Side-chain replacements in a nanobody against a bacterial DUF5615 domain-containing protein

The nanobody covers a mostly helical surface of a bacterial DUF5615 domain-containing protein, where a patch of leucine, valine and proline is bordered by charged and polar residues. All structures and binding effects are computed rather than measured.

Target sequence: MKLLFDENLSPKLPLLLVSHFPDSTHVRDCSLKGFPDQRVWEYARINGFIIVSKDSDFYQRSLLYGQPPKFIWLRIGNCTTYHLISLILKHKQAIKRFSDNSTESVLVIT

Starting nanobody: EVQLVESGGGLVQPGGSLTLSCAASGFTGSPPGMAWYRQAPGKKRELVAGVYGYDDILYMDSVKGRFTISRDNAKNSVYLQMNSLRAEDTAVYYCAAKGGRRTNTYYWGQGTLVTVSS

Co-folded model of the target and the binder:
């Protein structure tokens, strides 16, 4: 499963999660830095990524357009990179089930 | 060609210390980030510690206070000082590096074995 981390998340996440998510990336590594959410959405759809973000705009897009792409919505406040890594790893199995599910478009992580 | 070479592994008693080294070669400039991972028998490869840039360091809780990651960007090297070693630290230790700032390429070394045993 391939995660695409949005600009407001640490660009370090792909390296620090590479053992569990080896094909995941950050918008800075795809030349998407500073681009509108529509471009990020389309890139994820075409390339088979699941978007990971705190941004409610991707939730609204998921309601309008459905999957693909799938969206992992982080409904959390400001947190350290350590906390975010721990949170993603804690929910690794839920993320895997979500990735494999043919009907769900959004996974909310709190 | 890009290569990462780990060294410094060995057999040590509980409470002992080891220093691991990872020498990176073949990169154009310094890797943006480097990390140590480990794989214990029957387990998946797990993050131990990482450094991004010069001083952006993260430790997993299982090693915090016992291990120190450091980096020499002039030599493209990363080190792991391991103190107060325990049996559960027994694993193959791998160095990982990000290939560049605008790439999704990661490189791994071959690993170095650390055995903590009475």
């Amino acid at each position: 499963m391939k995660l695409l981390f949005d600009e407001n998340l640490s660009p370090k996440l792909p390296l620090l999660l590479v053992s569990h998510f080896p094909d995941s990336t950050h918008v800075r590594d795809c030349s998407l830095k500073g681009f509108p959410d529509q471009r990020v959405w389309e890139y994820a759809r075409i390339n088979g990524f699941i978007i990971v973000s705190k941004d409610s705009d991707f939730y609204q897009r998921s309601l309008l357009y459905g999957q693909p792409p799938k969206f992992i919505w982080l409904r959390i406040g400001n947190c350290t990179t350590y906390h975010l890594i721990s949170l993603i790893l804690k929910h690794k199995q839920a993320i895997k089930r979500f990735s494999d599910n043919s009907t769900e478009s959004v996974l909310v992580i709190t | 060609e890009v290569q990462l070479v780990e060294s410094g592994g060995g057999l040590v008693q509980p409470g002992g210390s080891l220093t691991l080294s990872c020498a990176a070669s073949g990169f154009t400039g310094s890797p943006p980030g480097m990390a140590w991972y480990r794989q214990a028998p029957g387990k998946k490869r797990e993050l131990v510690a990482g450094v991004y840039g010069y001083d952006d360091i993260l430790y997993m809780d299982s090693v915090k206070g016992r291990f120190t990651i450091s980096r020499d960007n002039a030599k493209n090297s990363v080190y792991l000082q391991m103190n107060s070693l325990r049996a559960e630290d027994t694993a193959v230790y791998y160095c990982a590096a990000k290939g560049g700032r605008r790439t999704n390429t990661y490189y791994w070394g071959q690993g170095t074995l650390v055995t903590v045993s009475s």

Numbering is sequential along each chain, and residues belong to the nanobody unless assigned to the target. Framework Y37 hydrogen-bonds to the backbone of target L15, L16 and V18, while A35, L47, Y106 and W108 lie against the same patch. Each candidate is built on and compared with the working design, the best so far, and its replacements are discarded unless stated otherwise.

Candidate 1, G50Y+Y52E, alters CDR2, where G50 grazes target L16 and Y52 rests against target K12. Predicted binding is greatly reduced, and no reliable pose emerges. Crowding at position 50 or loss of the ring at 52 could be responsible.

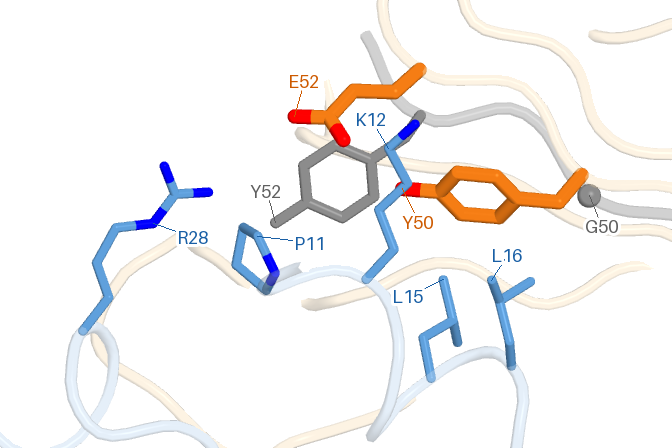
G50Y+Y52E is shown near target K12 and L16, with old side chains gray, new ones orange and target residues blue. These views use one predicted model apiece and draw its polar contacts as dashes; the text counts only contacts that most of the models share.

A96Y+R101H changes CDR3 residues in marginal contact with target L15 and D29, respectively. The result is sharply reduced predicted binding, with an uncertain pose. Tyrosine may be too large for the alanine's place, although the two effects cannot be separated.

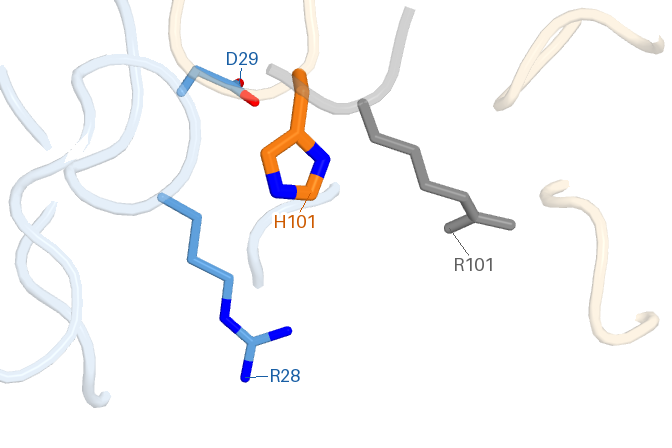
R101H is overlaid on the working design's pose beside target R28 and D29.

In Y52R+D56Q+Y59V, the original Y52 and D56 meet target K12, the aspartate through a salt bridge, while Y59 brushes target Y82. Predicted binding is strongly reduced. The complex is poorly defined, but removing an acid and adding a positive charge beside lysine is plausibly unfavorable.

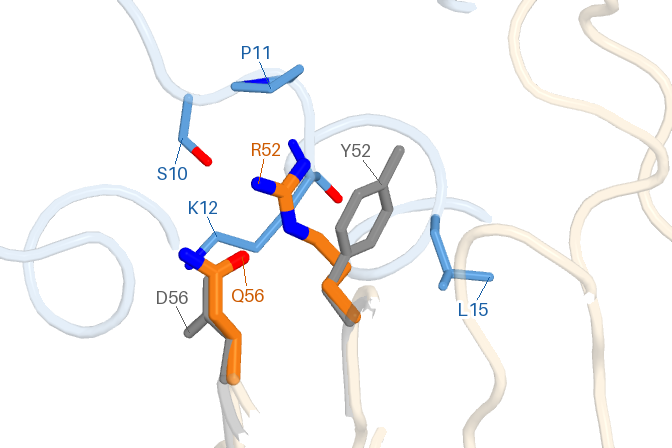
Y52R+D56Q is overlaid on the working design's pose near target K12.

Candidate 4, Y106I, replaces a CDR3 tyrosine lying across target P14, L15 and V18. Predicted binding is improved, and this becomes the working design. I106 retains the contacts with target L15 and V18. A fully nonpolar side chain may suit them better, though the contacts alone do not explain the gain.

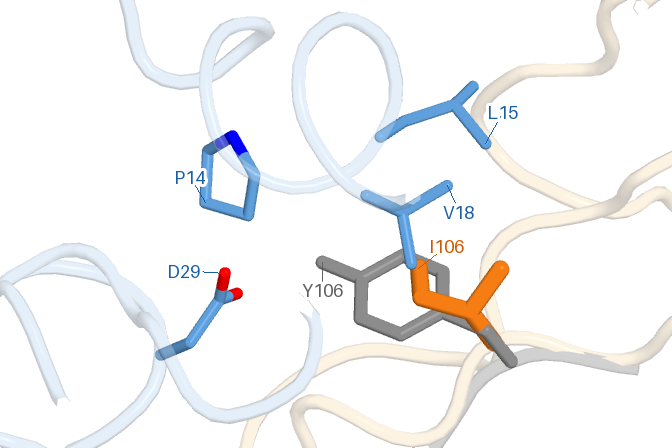
Y106I is shown with target P14, L15 and V18.

N104V exchanges a CDR3 asparagine that sits against target T25. This alone leaves predicted binding greatly reduced and the pose unresolved. Valine's side chain cannot hydrogen-bond, which may be costly at this polar edge of the site.

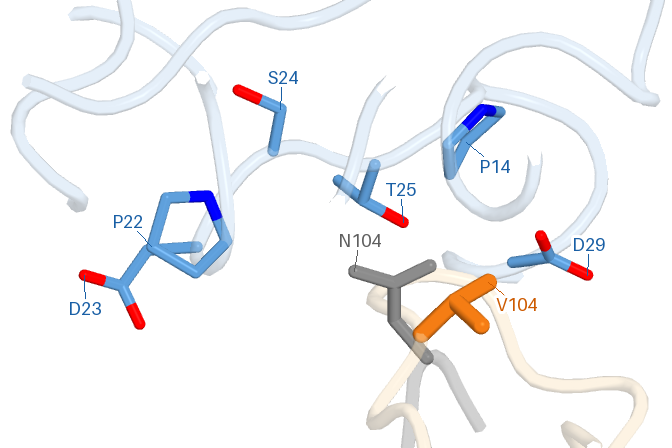
N104V is overlaid on the working design's pose near target S24, T25 and D29.

Y52V+Y59F changes the tyrosine on target K12 and the one grazing target Y82. Predicted binding is markedly reduced, without a dependable pose. Valine may be too short to cover the lysine's hydrocarbon stem, but Y59F could also contribute.

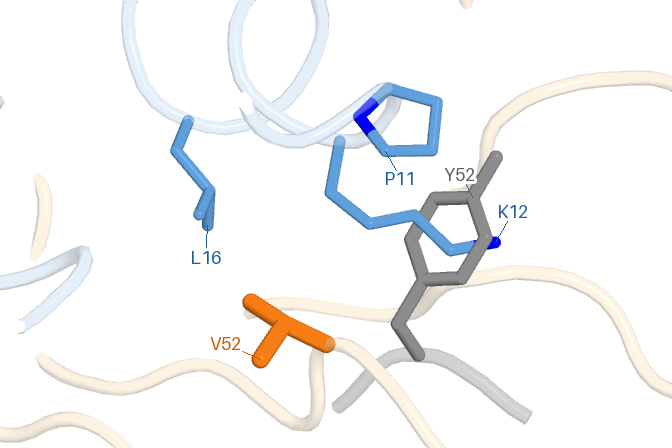
Y52V is shown with target P11, K12 and L16.

Candidate 7 is A35L+L58F+T103L. A35 contacts target L15, L58 meets target T81 and Y82, and T103 just reaches target D29. Predicted binding is greatly reduced, and the nanobody cannot be placed reliably. All three side chains grow, so crowding is a possible cause.

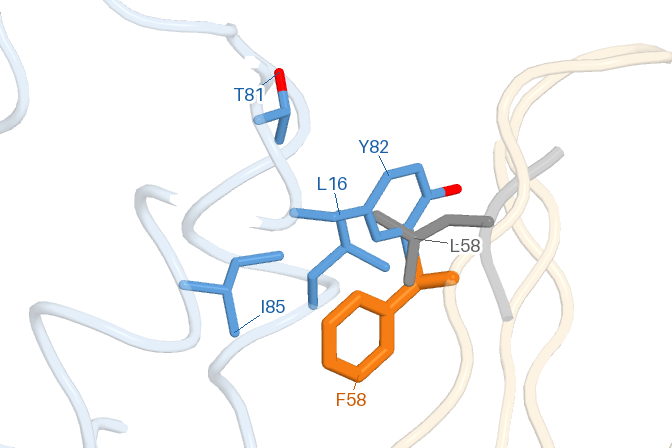
L58F is shown with target T81, Y82 and I85.

A35L+Y52F+A96R replaces the ring on target K12 and two alanines at target L15, of which A96 makes only slight contact. Again predicted binding is much reduced and the pose uncertain. The space around target L15 may not admit the larger side chains.

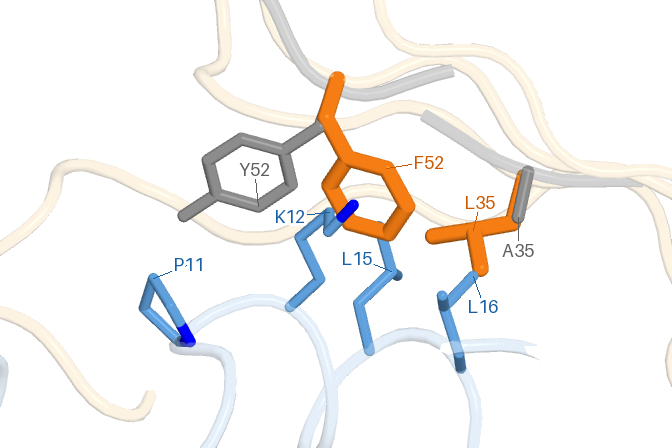
A35L+Y52F is overlaid on the working design's pose near target K12 and L15.

M34V+L58A shortens a CDR1 methionine that skims target L15 and the CDR2 leucine on target T81 and Y82. Predicted binding is severely reduced, with no clear placement. Alanine may leave a gap at the interface, or M34V may disturb the nanobody's core.

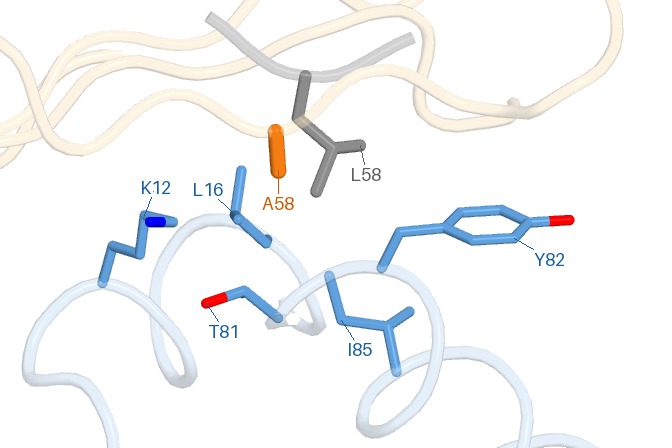
L58A is shown with target T81, Y82 and I85.

Candidate 10, Y54D, changes a CDR2 residue with no persistent target contact. Predicted binding is essentially unchanged. The aspartate also makes no lasting contact, which probably explains why so different a side chain is tolerated.

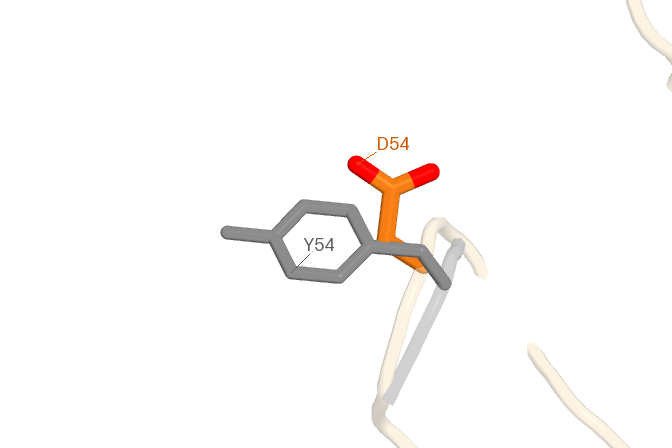
Y54D is shown with no target residue close enough to draw.

Y52F+Y54D+L58I combines that replacement with changes to the ring on target K12 and the leucine on target T81 and Y82. With predicted binding improved, all three enter the working design. F52 keeps target K12 and adds target L15 and L16, while I58 keeps the leucine's partners and also reaches target L16. Broader hydrophobic coverage is the likely benefit, though it cannot be assigned to either position alone.

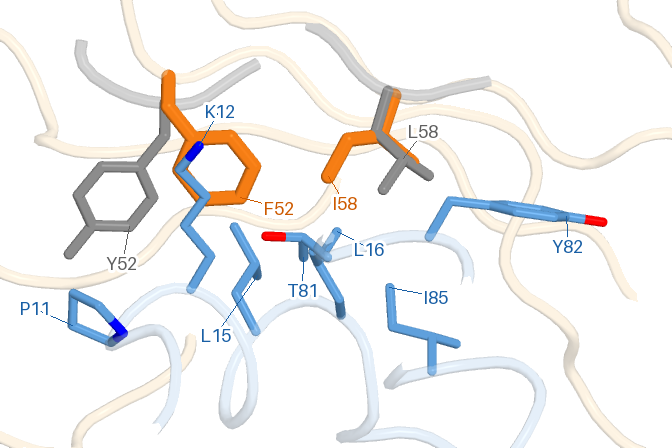
Y52F+L58I is shown with target K12, L15, L16, T81 and Y82.

A35M+T103D replaces the CDR1 alanine on target L15 and the threonine at the fringe of target D29. Predicted binding is greatly reduced, and no trustworthy pose results. Methionine may overfill position 35, as suspected for leucine, and the new aspartate may repel target D29.

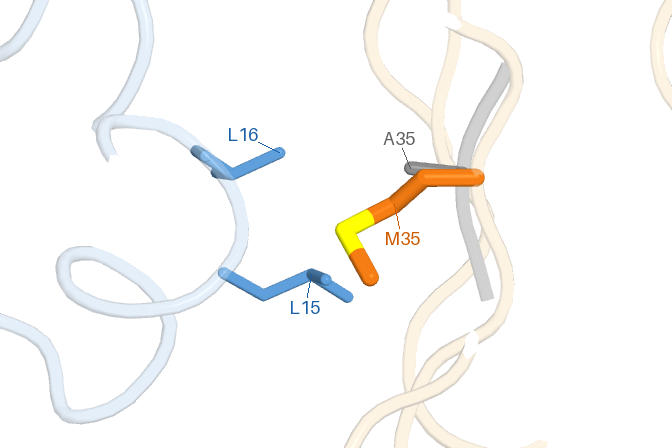
A35M is overlaid on the working design's pose beside target L15 and L16.

Candidate 13 repeats N104V in the updated working design, where the asparagine still contacts target T25. Predicted binding is reduced, less severely than before. Valine preserves that contact, suggesting that polarity matters here in addition to packing.

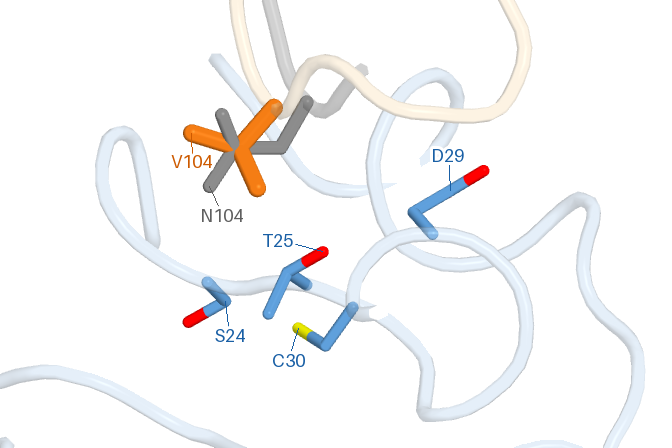
N104V is shown with target S24, T25 and D29.

In G33K+N104L+I106L, the original G33 lightly touches target L15, N104 meets target T25, and I106 covers target L15 and V18. Predicted binding is sharply reduced, leaving the pose undefined. A lysine beside the hydrophobic patch and another nonpolar residue at 104 are both plausible liabilities, and the effect of I106L is unknown.

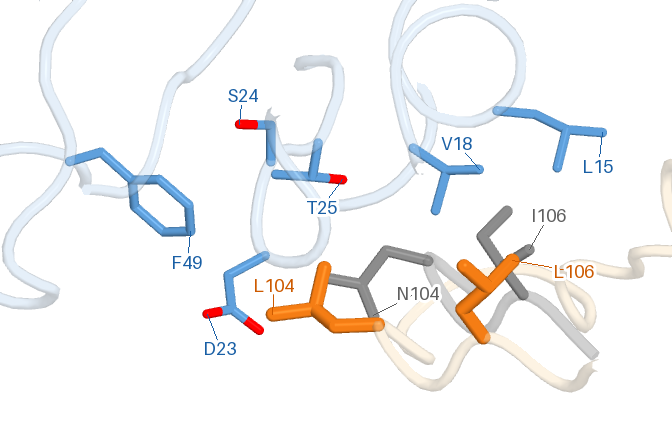
N104L+I106L is shown with target L15, V18 and T25.

K98R+T103V alters the CDR3 lysine that forms a salt bridge with target D29 and the threonine that grazes the same residue. The pair gives reduced predicted binding. R98 keeps the bridge, contacts target P14 and hydrogen-bonds to target T25, while V103 remains peripheral. These richer contacts do not account for the loss.

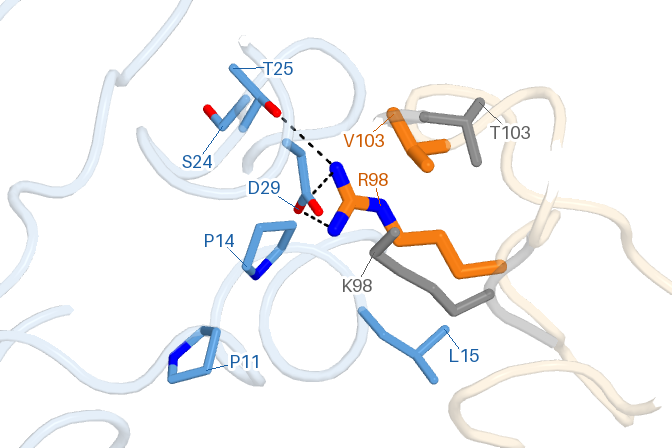
K98R+T103V is shown with target P14, T25 and D29.

Candidate 16, Y59R+I106F, replaces the tyrosine skimming target Y82 and the isoleucine on target L15 and V18. Predicted binding is about unchanged. R59 stays marginal, F106 adds target P14, and N104 gains a hydrogen bond to the backbone of target S24. Position 106 apparently has room for a ring, so size alone is unlikely to explain the earlier gain from Y106I.

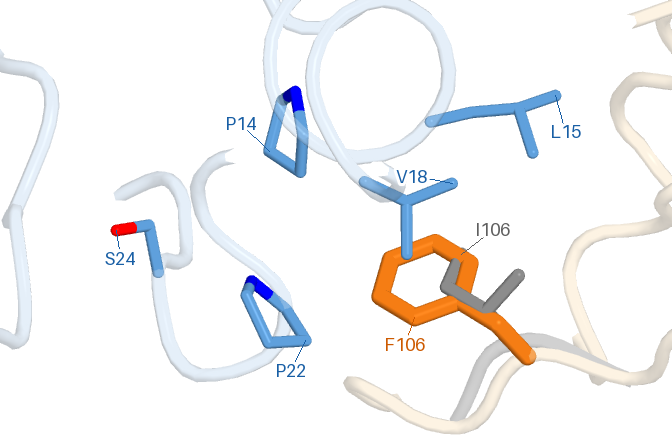
I106F is shown with target P14, L15 and V18.

P32E+N104T changes a CDR1 proline lacking stable target contact and the asparagine on target T25. Predicted binding is improved, and both replacements join the working design. E32 forms a salt bridge with target R28, although it also approaches the like-charged target D29. T104 only brushes target T25 and D29, while the backbone of R102 gains a hydrogen bond to the latter. K98 and I106 now reach target L15 and P14, respectively, and K44 no longer lies near target K92. The new bridge and a small polar residue at 104 may both help, but neither is tested alone.

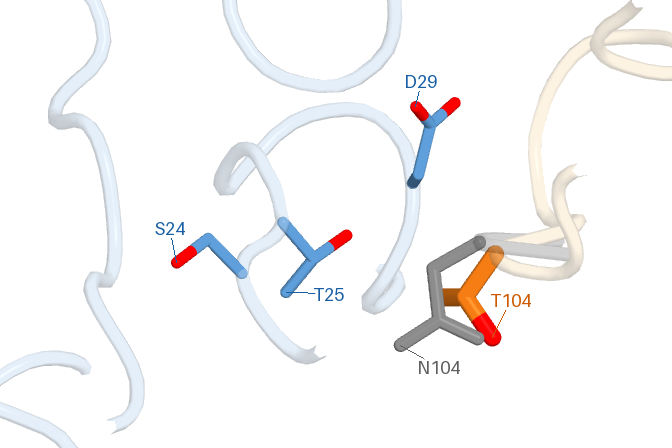
N104T is shown with target S24, T25 and D29.

G99I+T104V replaces a CDR3 glycine with no regular target partner and the threonine bordering target T25 and D29. Here predicted binding is reduced. I99 finds no lasting contact, V104 lies against target T25, and the R102 backbone hydrogen bond is lost. Removing the hydroxyl fits the apparent preference for polarity at 104, though replacing glycine could also reshape the loop.

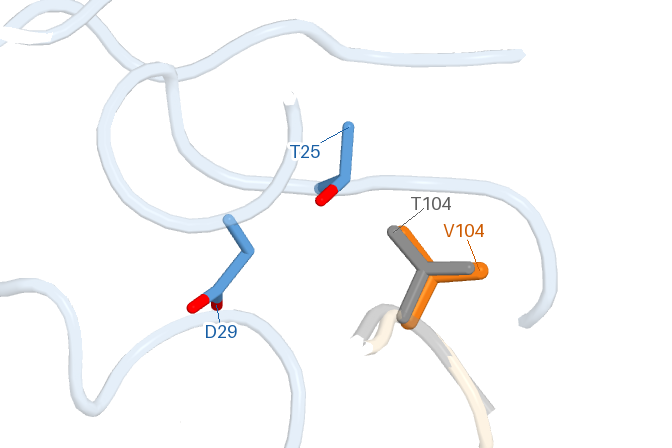
T104V is shown with target T25 and D29.

Candidate 19, I58M, changes an isoleucine that now contacts target T81, Y82 and I85. It leaves predicted binding effectively unchanged. Methionine keeps those partners and adds target L16, and R45 settles against target S19, but K44 again approaches the like-charged target K92. These effects may offset one another.

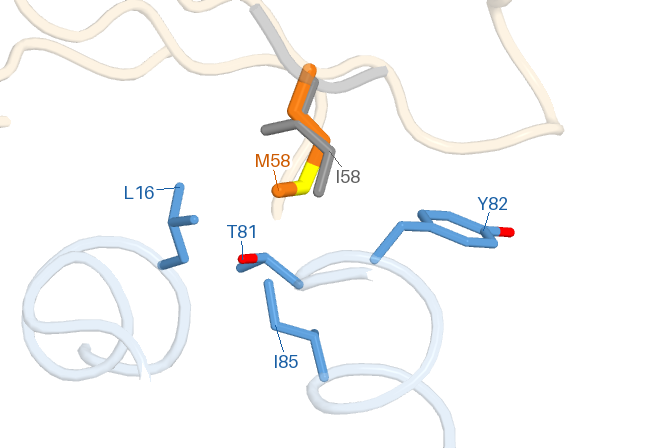
I58M is shown with target L16, T81, Y82 and I85.

The best design overall is candidate 17, which carries P32E+Y52F+Y54D+L58I+N104T+Y106I. Its predicted binding is greatly improved over the start, and its interface is modelled with confidence.

Final nanobody: EVQLVESGGGLVQPGGSLTLSCAASGFTGSPEGMAWYRQAPGKKRELVAGVFGDDDIIYMDSVKGRFTISRDNAKNSVYLQMNSLRAEDTAVYYCAAKGGRRTTTIYWGQGTLVTVSS

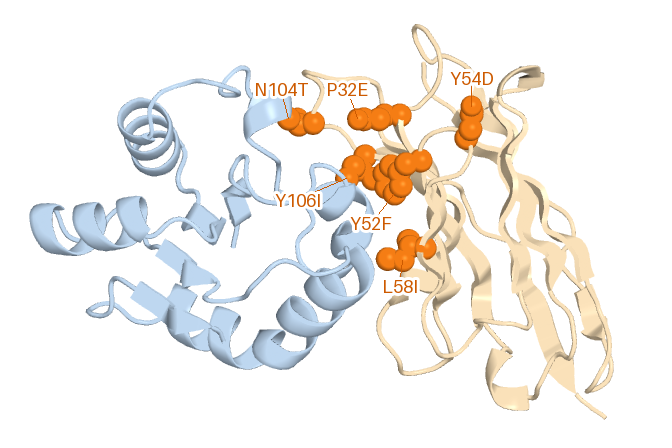
The final complex is shown with the target pale blue, the nanobody pale orange and the replaced side chains as orange spheres.

The predictions favor a binder that covers target P14, L15, L16 and V18 with hydrophobic side chains, here A35, L47, F52, I106 and W108, while Y37 hydrogen-bonds to the target backbone. Against target T81, Y82 and I85 they favor a medium-sized nonpolar residue at 58, either isoleucine or methionine, with M60 and D61 alongside. At the rim, the favored design pairs opposite charges: E32 with target R28, D56 with target K12, and K98 with target D29.

They also favor keeping position 104 small and polar, and avoiding valine there. Bulk at 33, 35, 50 or 96, loss of the ring at 52, and alanine or phenylalanine at 58 all accompany large reductions in predicted binding, although that evidence comes only from combined replacements.